The target is the molybdopterin synthase sulfur carrier subunit from the TACK group.

Target sequence: MKITVVLAGAFREVAGEKELIEELPEGASLKDLISALASRYDDLFEDIAGRSGEVSRDVALIVNNAFVFKLDRKLKDGDRVIISDLIEVSLGGG

Starting binder: PEELIEVLLEIVEENPGDPRQFVKAYIFLRKYFKDEESEEVKKIKKALEKVAEDEEFKELLKEFE

In silico complex, binder last:
Amino acid sequence: MKITVVLAGAFREVAGEKELIEELPEGASLKDLISALASRYDDLFEDIAGRSGEVSRDVALIVNNAFVFKLDRKLKDGDRVIISDLIEVSLGGG
Amino acid sequence: PEELIEVLLEIVEENPGDPRQFVKAYIFLRKYFKDEESEEVKKIKKALEKVAEDEEFKELLKEFE
Repeated sequence: MKITVVLAGAFREVAGEKELIEELPEGASLKDLISALASRYDDLFEDIAGRSGEVSRDVALIVNNAFVFKLDRKLKDGDRVIISDLIEVSLGGG
Repeated sequence: PEELIEVLLEIVEENPGDPRQFVKAYIFLRKYFKDEESEEVKKIKKALEKVAEDEEFKELLKEFE
């Protein structure tokens, strides 16, 4: 199945893309998507996961037209997932 | 992220009974659109301000701060 991923904030910066398509096995969850993104682009994507399978409160994770708070949410082919950080500290280590 | 303004508006309009959606939308709006003055952002702020007085919303907001 194919998932459209829209990136903003720090996640867009580390991936170098504002939109991408991820291919996942059928029945994959948000957790599986995050692991794939971390492996493919940057381990910053691991920071989406909170301690007990919840979305970190420093992250906005939107599936279609609703914020999602748990990573065990299963995805469907053609789902649109928006990932952005909510951290207001923007000091670039530049 | 101007493209995300329309998504936030849809979230608050389509999920009026879910205060967690409004709390997250508020935090997102505060970070990315703090100085934005478009009609869509004004609608979102108006919806959030009405909910912000709600006791349930205030209790949930403490969990995210």

All structures and binding effects here are model predictions, and experiments might show something different.

The first step makes two edits to the starting binder, Arg20Val and Lys24Val, and is expected to hurt. Both valines still touch the target's Phe69, but Lys24's hydrogen bond to the backbone of target Val59 disappears, and several contacts elsewhere go too. Short, branched side chains may fill this space poorly. The starting design remains the template, the best design so far, on which each step builds.

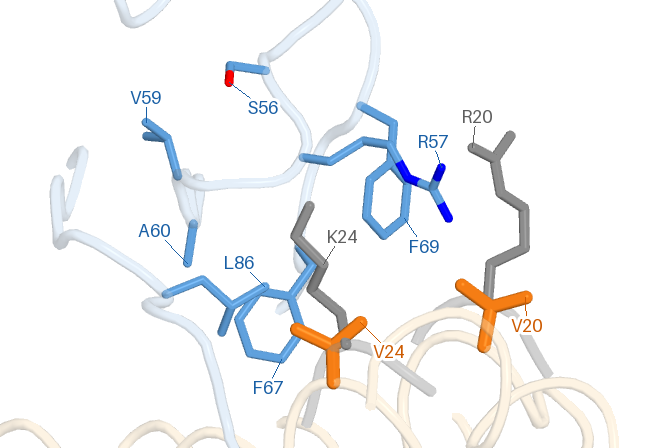
Lys24Val and Arg20Val near target Val59, Phe67, Phe69 and Leu86, with old side chains gray, new ones orange and target residues blue. Only one of the repeated predictions is pictured each time, with dashes for its possible hydrogen bonds; a bond that most other predictions lack is treated as absent in the text.

Arg20Tyr with Ala25Val makes no predicted difference. Tyrosine rests on the target's Phe69 as arginine did, and Val25 turns a glancing contact with target Phe67 into real packing. The binder's Lys31 loses its hold on target Ile87, however, which may offset any benefit. Neither edit is kept.

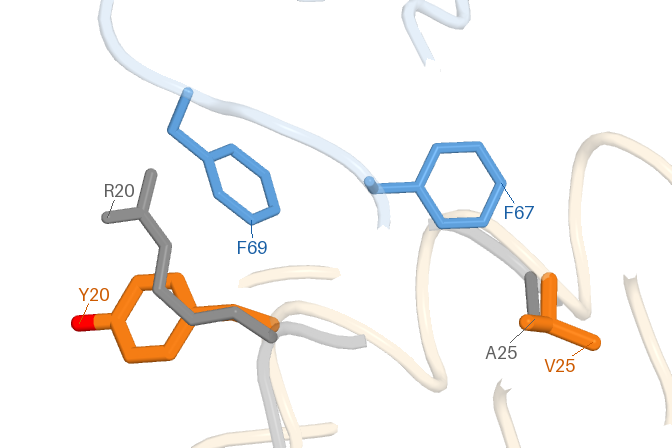
Arg20Tyr and Ala25Val beside target Phe67 and Phe69.

Next come Arg20Lys and Glu65Asp, and the model rates binding about the same. Both preserve charge and contacts: lysine lies against the target's Phe69, while aspartate, like glutamate, only grazes target Arg57. The template stands.

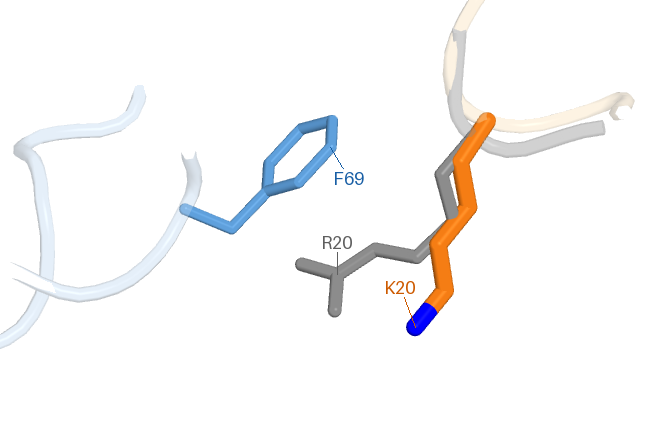
Arg20Lys next to target Phe69.

Val7Leu, Ile11Ala and Gln21Ile together bring a large predicted loss and are discarded. The model cannot place this binder confidently, so only the old contacts offer clues. Alanine removes most of a side chain that touched the target's Ile62, Asn65, Ala66 and Phe67. Isoleucine lacks the amide with which Gln21 could hydrogen-bond to the backbone of target Phe67, and leucine may crowd target Ile62 and Ile82. Any of these could contribute.

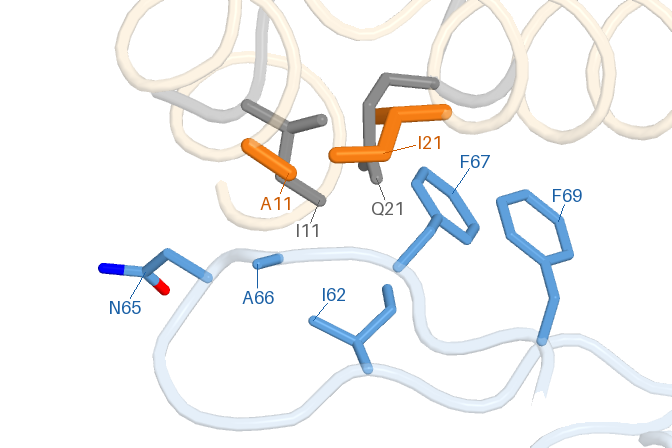
Ile11Ala and Gln21Ile with target Ile62, Asn65, Ala66, Phe67 and Phe69.

With Val7Thr, Ile11Val and Phe64Tyr, the design is expected to be a stronger binder. Threonine, shaped much like valine, keeps the packing on the target's Ile62 and Ile82. Val11 touches fewer residues than isoleucine but holds target Asn65 and Phe67, and Tyr64 stays on target Arg57. The binder's Glu14 also gains a hydrogen bond to Asn65, perhaps because the first helix settles differently. No single edit can be credited, and all three enter the template.

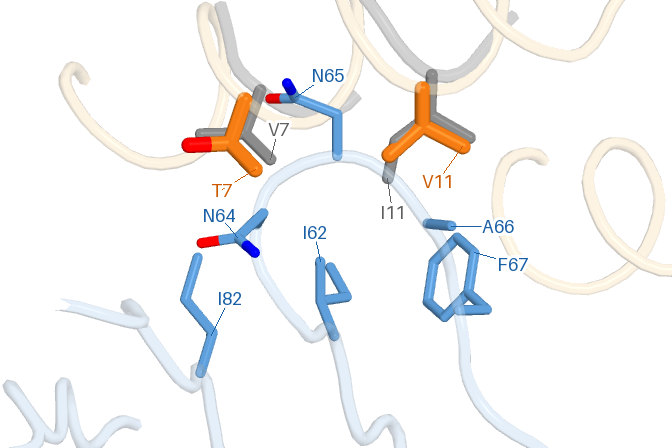
Ile11Val and Val7Thr among target Ile62, Asn65, Phe67 and Ile82.

Phe28Met and Lys31Ile leave predicted binding essentially unchanged. Methionine covers the same target residues as the ring did, Ala60, Phe67 and Leu86, suggesting that this spot needs no aromatic group. Ile31 gives up a salt bridge to the target's Asp85 and a hydrogen bond to the backbone of Ile87, but still packs against Leu86 and Glu88. The edits are not adopted.

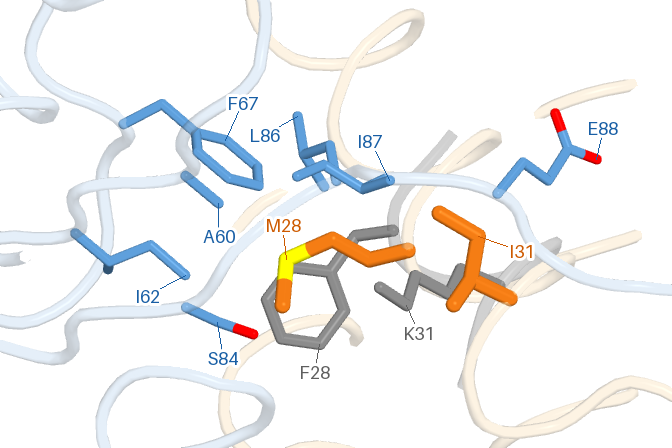
Phe28Met and Lys31Ile with target Ala60, Phe67, Leu86, Ile87 and Glu88.

Lys31Ile returns with Glu14Arg and Tyr64Val, for neither a predicted gain nor a loss. Arg14 touches the target's Asn65 without glutamate's hydrogen bond, Val64 hardly reaches target Arg57, and Ile31 again lies on target Leu86 and Glu88. The salt bridge at binder position 31 therefore looks dispensable, at least when a hydrophobic side chain takes over. The template is unchanged.

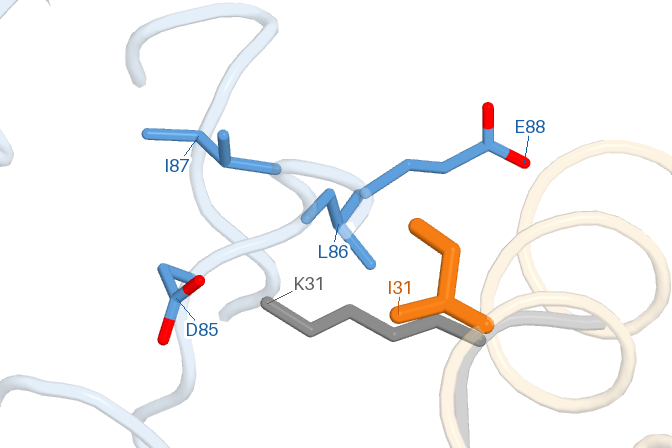
Lys31Ile alongside target residues Asp85 to Glu88.

The pairing of Pro1Ser and Lys24Leu is expected to help, and it becomes the template. Binder position 1 makes no lasting target contact either way. Leucine loses lysine's hydrogen bond to the backbone of target Val59 but keeps the packing on Phe67 and Phe69, plausibly offering those rings an uncharged partner with more reach than valine. That bond is evidently not essential. Elsewhere, the binder's Thr7 gains a hydrogen bond to target Arg80, while a few other contacts fade.

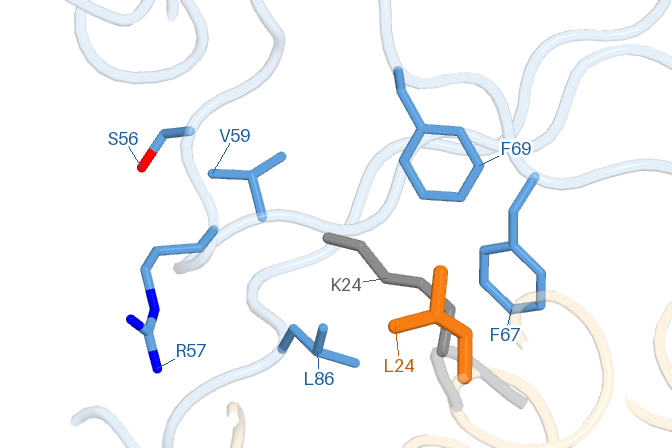
Lys24Leu near target Val59, Phe67, Phe69 and Leu86.

After Glu10Asp and Glu63Leu, the design is about as likely to bind, by the model. Asp10 sits more closely against the target's Asn65. Binder position 63 hydrogen-bonds to target Arg57 through its own backbone, so the bond survives the new side chain. Around them, the binder's Glu14 regains its bond to Asn65 and Thr7 loses its bond to target Arg80. Both edits are set aside.

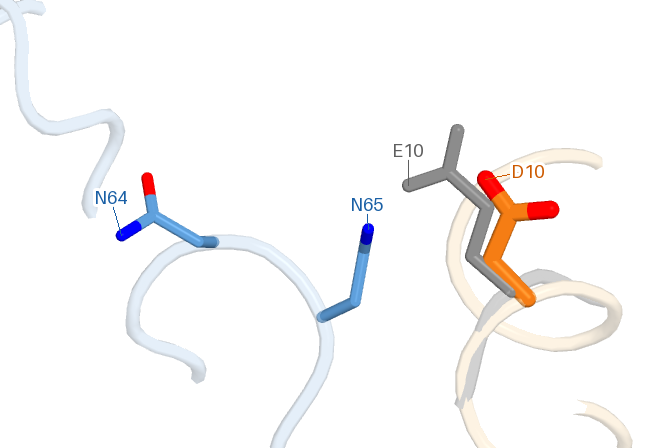
Glu10Asp beside target Asn64 and Asn65.

Leu4Phe with Glu63Phe gives a predicted loss, so the template stays. Phe4 adds the target's Val6 and Ala8 to the existing contact with Ile82, and Phe63 retains the backbone bond to target Arg57. These contacts do not explain the decline, a reminder that touching more of the target need not improve a design.

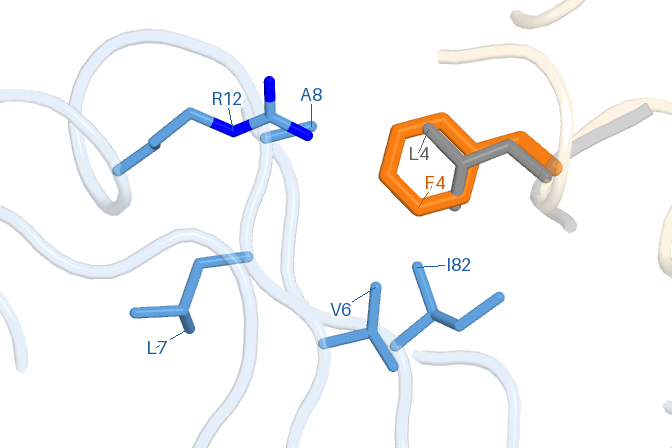
Leu4Phe with target Val6, Ala8 and Ile82.

Glu14Gln and Phe28Leu make the design more likely to bind, by the model, and both carry forward. Gln14 stays against the target's Asn65, now without a charge. Leu28 keeps target Ala60 and Phe67 and trades Ser84 for Leu86. The binder's Tyr32 also shifts, touching target Ala8 and exchanging a hydrogen bond to the backbone of Asp85 for one to that of Gly9. The smaller leucine may allow this rearrangement, though its effect is not isolated.

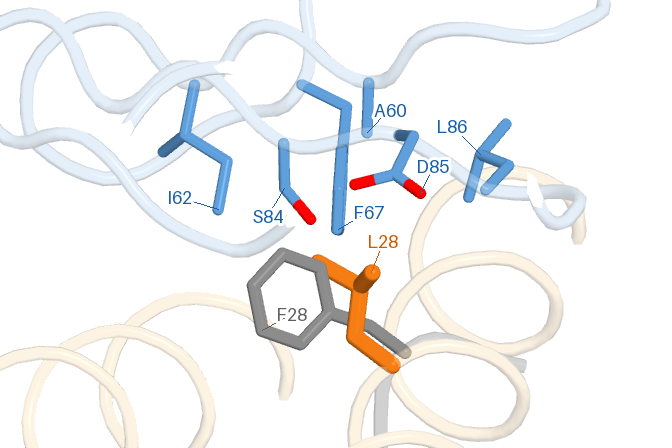
Phe28Leu among target Ala60, Phe67, Ser84 and Leu86.

The combination of Val11Glu, Ala25Gln and Leu28His is expected to be a much weaker binder, and is dropped. No reliable bound arrangement emerges. In the template, all three positions face the target's Phe67, and Leu28 also meets target Ala60 and Leu86. Putting charged or polar groups there probably means stripping them of water with little to gain in return.

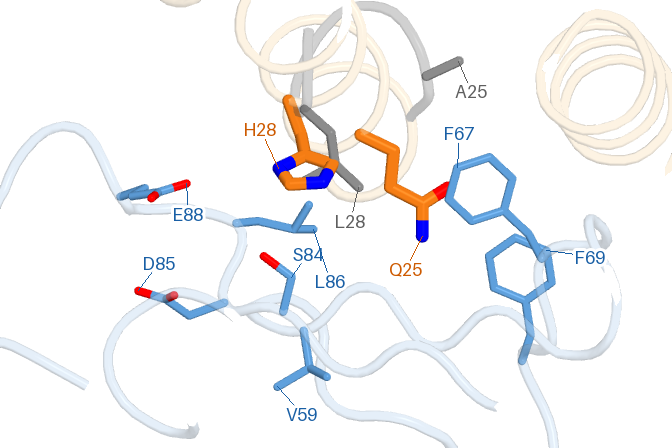
Leu28His and Ala25Gln near target Phe67, Phe69 and Leu86.

Glu3Gln and Glu10Asn produce a predicted gain and join the template. Both glutamates formed salt bridges with the target's Arg80, but Glu3 also sat close to the like-charged target Glu19. Neutral Gln3 only brushes this area, which presumably relieves the repulsion. Asn10 packs against target Asn65 and hydrogen-bonds to it, a natural pairing of two amides. The design improves despite surrendering both salt bridges.

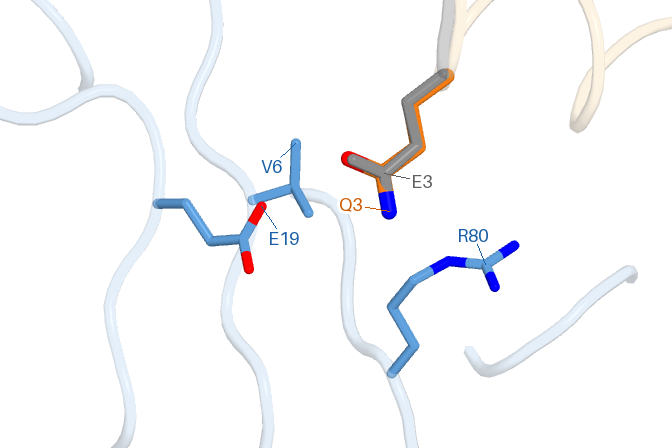
Glu3Gln with target Val6, Glu19 and Arg80.

Arg30Gln plus Lys31Ser is expected to hurt badly, and neither is retained. Gln30 loses arginine's light contact with the target's Glu88. Ser31 touches target Ile87 and bonds to its backbone, but gives up lysine's salt bridge to Asp85 and its packing on Asp85 and Glu88. Since isoleucine was tolerated here, the cause may be lost bulk, or the removal of two positive charges at once beside an acidic stretch.

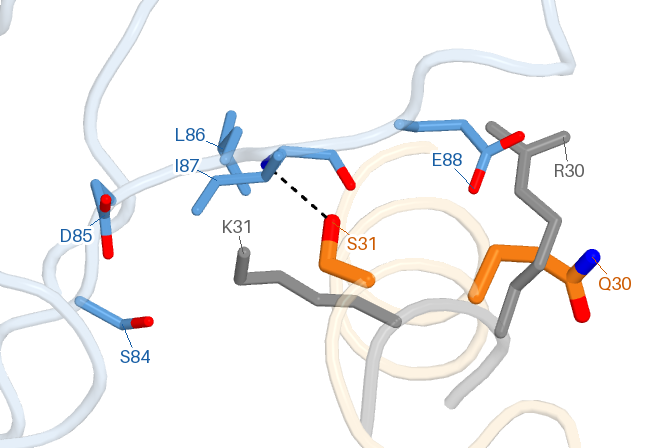
Lys31Ser and Arg30Gln along target residues Ser84 to Glu88.

Introducing Thr7Phe, Asn10Lys and Arg20Met is expected to weaken binding. Phe7 packs on the target's Arg80 and Ile82, but loses threonine's hydrogen bond to Arg80 and its contact with Ile62. Lys10 scarcely meets target Asn65, where asparagine had a hydrogen bond, while Met20 stays on target Phe69. The larger side chains on the first helix seem the likelier problem. The template is kept.

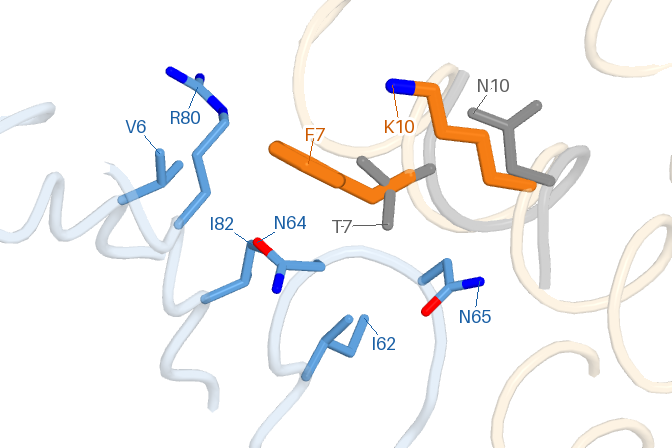
Thr7Phe and Asn10Lys near target Ile62, Asn65, Arg80 and Ile82.

For Asn15Leu, Ala25Ile and Lys31Asp, the predicted loss is large, and the template holds. Leu15 loses asparagine's hydrogen bond to the backbone of target Asn65. Asp31 makes no stable contact, probably repelled by the target's Asp85 and Glu88. Ile25 does pack on target Phe67, but that is not enough, and the binder's Gln14, Gln21 and Tyr32 each lose a contact.

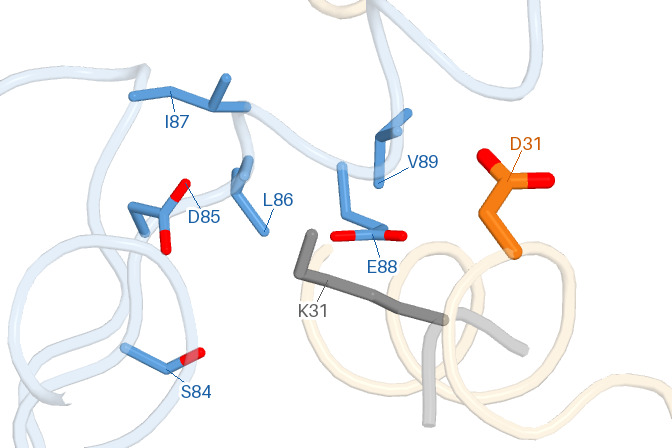
Lys31Asp beside target Asp85, Leu86, Ile87 and Glu88.

Gln3Leu and Leu60Val are expected to help, and both go into the template. Where glutamine only skimmed the surface, Leu3 packs against the target's Val6 and Arg80, whose long stem can partner a hydrophobic side chain. Binder position 60 has no persistent target contact before or after. Leu3 is thus the more apparent explanation, although Val60 could act through the binder's own fold.

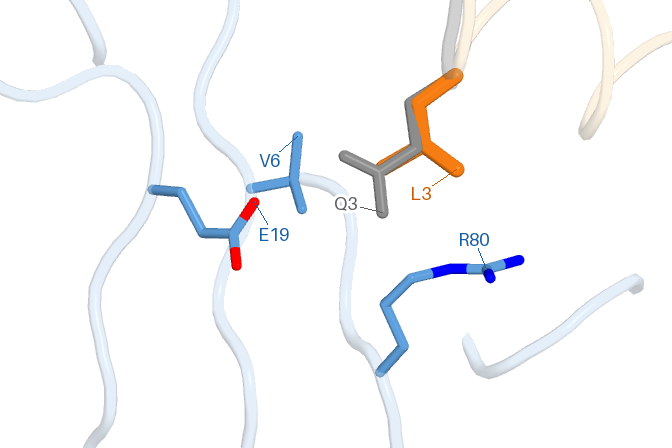
Gln3Leu with target Val6, Glu19 and Arg80.

That design is the best overall, with a confidently modelled interface and far better predicted binding than the start. It differs from the starting binder by Pro1Ser, Glu3Leu, Val7Thr, Glu10Asn, Ile11Val, Glu14Gln, Lys24Leu, Phe28Leu, Leu60Val and Phe64Tyr.

Final binder: SELLIETLLNVVEQNPGDPRQFVLAYILLRKYFKDEESEEVKKIKKALEKVAEDEEFKEVLKEYE

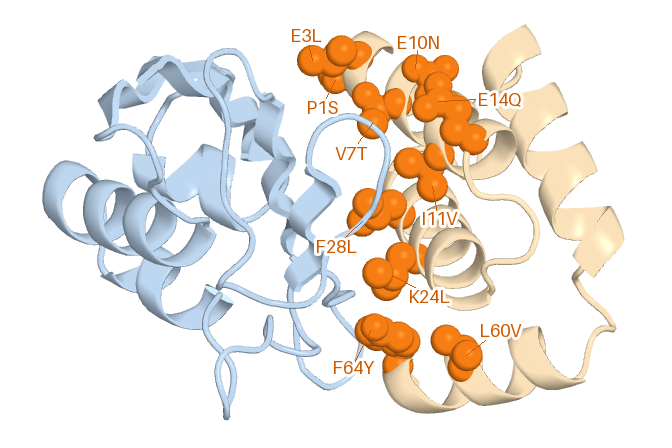
The final complex, with the target pale blue, the binder pale orange and side chains that differ from the start shown as orange spheres.

The predictions favor a binder that covers the target's Phe67, Phe69 and Leu86 with medium-sized hydrophobic side chains: Leu8, Val11, Leu24, Ile27 and Leu28. Along the first helix, they favor Leu3 against target Val6 and Arg80, Leu4 on Ile82, and a compact residue such as Thr7 over Ile62 and Ile82.

Around this core, the model prefers neutral polar groups. The binder's Asn10, Gln14 and Asn15 gather at target Asn65, Gln21 bonds to the backbone of target Phe67, and Tyr32 bonds to target Ser84 and the backbone of Gly9. The target's acidic Asp85 and Glu88 suit the binder's Arg30 and Lys31, though isoleucine can stand in at 31. Binder position 20 accepts arginine, lysine or tyrosine against target Phe69, and positions 63 and 64, near target Arg57, also tolerate some change.

Since the edits always came in groups, the warnings are inferences. The predictions argue against charged or polar side chains at binder positions 11 and 28, shrinking 11 to alanine or 24 to valine, and aromatic rings at 4 or 7. They also disfavor losing the amides at 15 and 21, placing serine or aspartate at 31, and leaving a negative charge near the target's Glu19.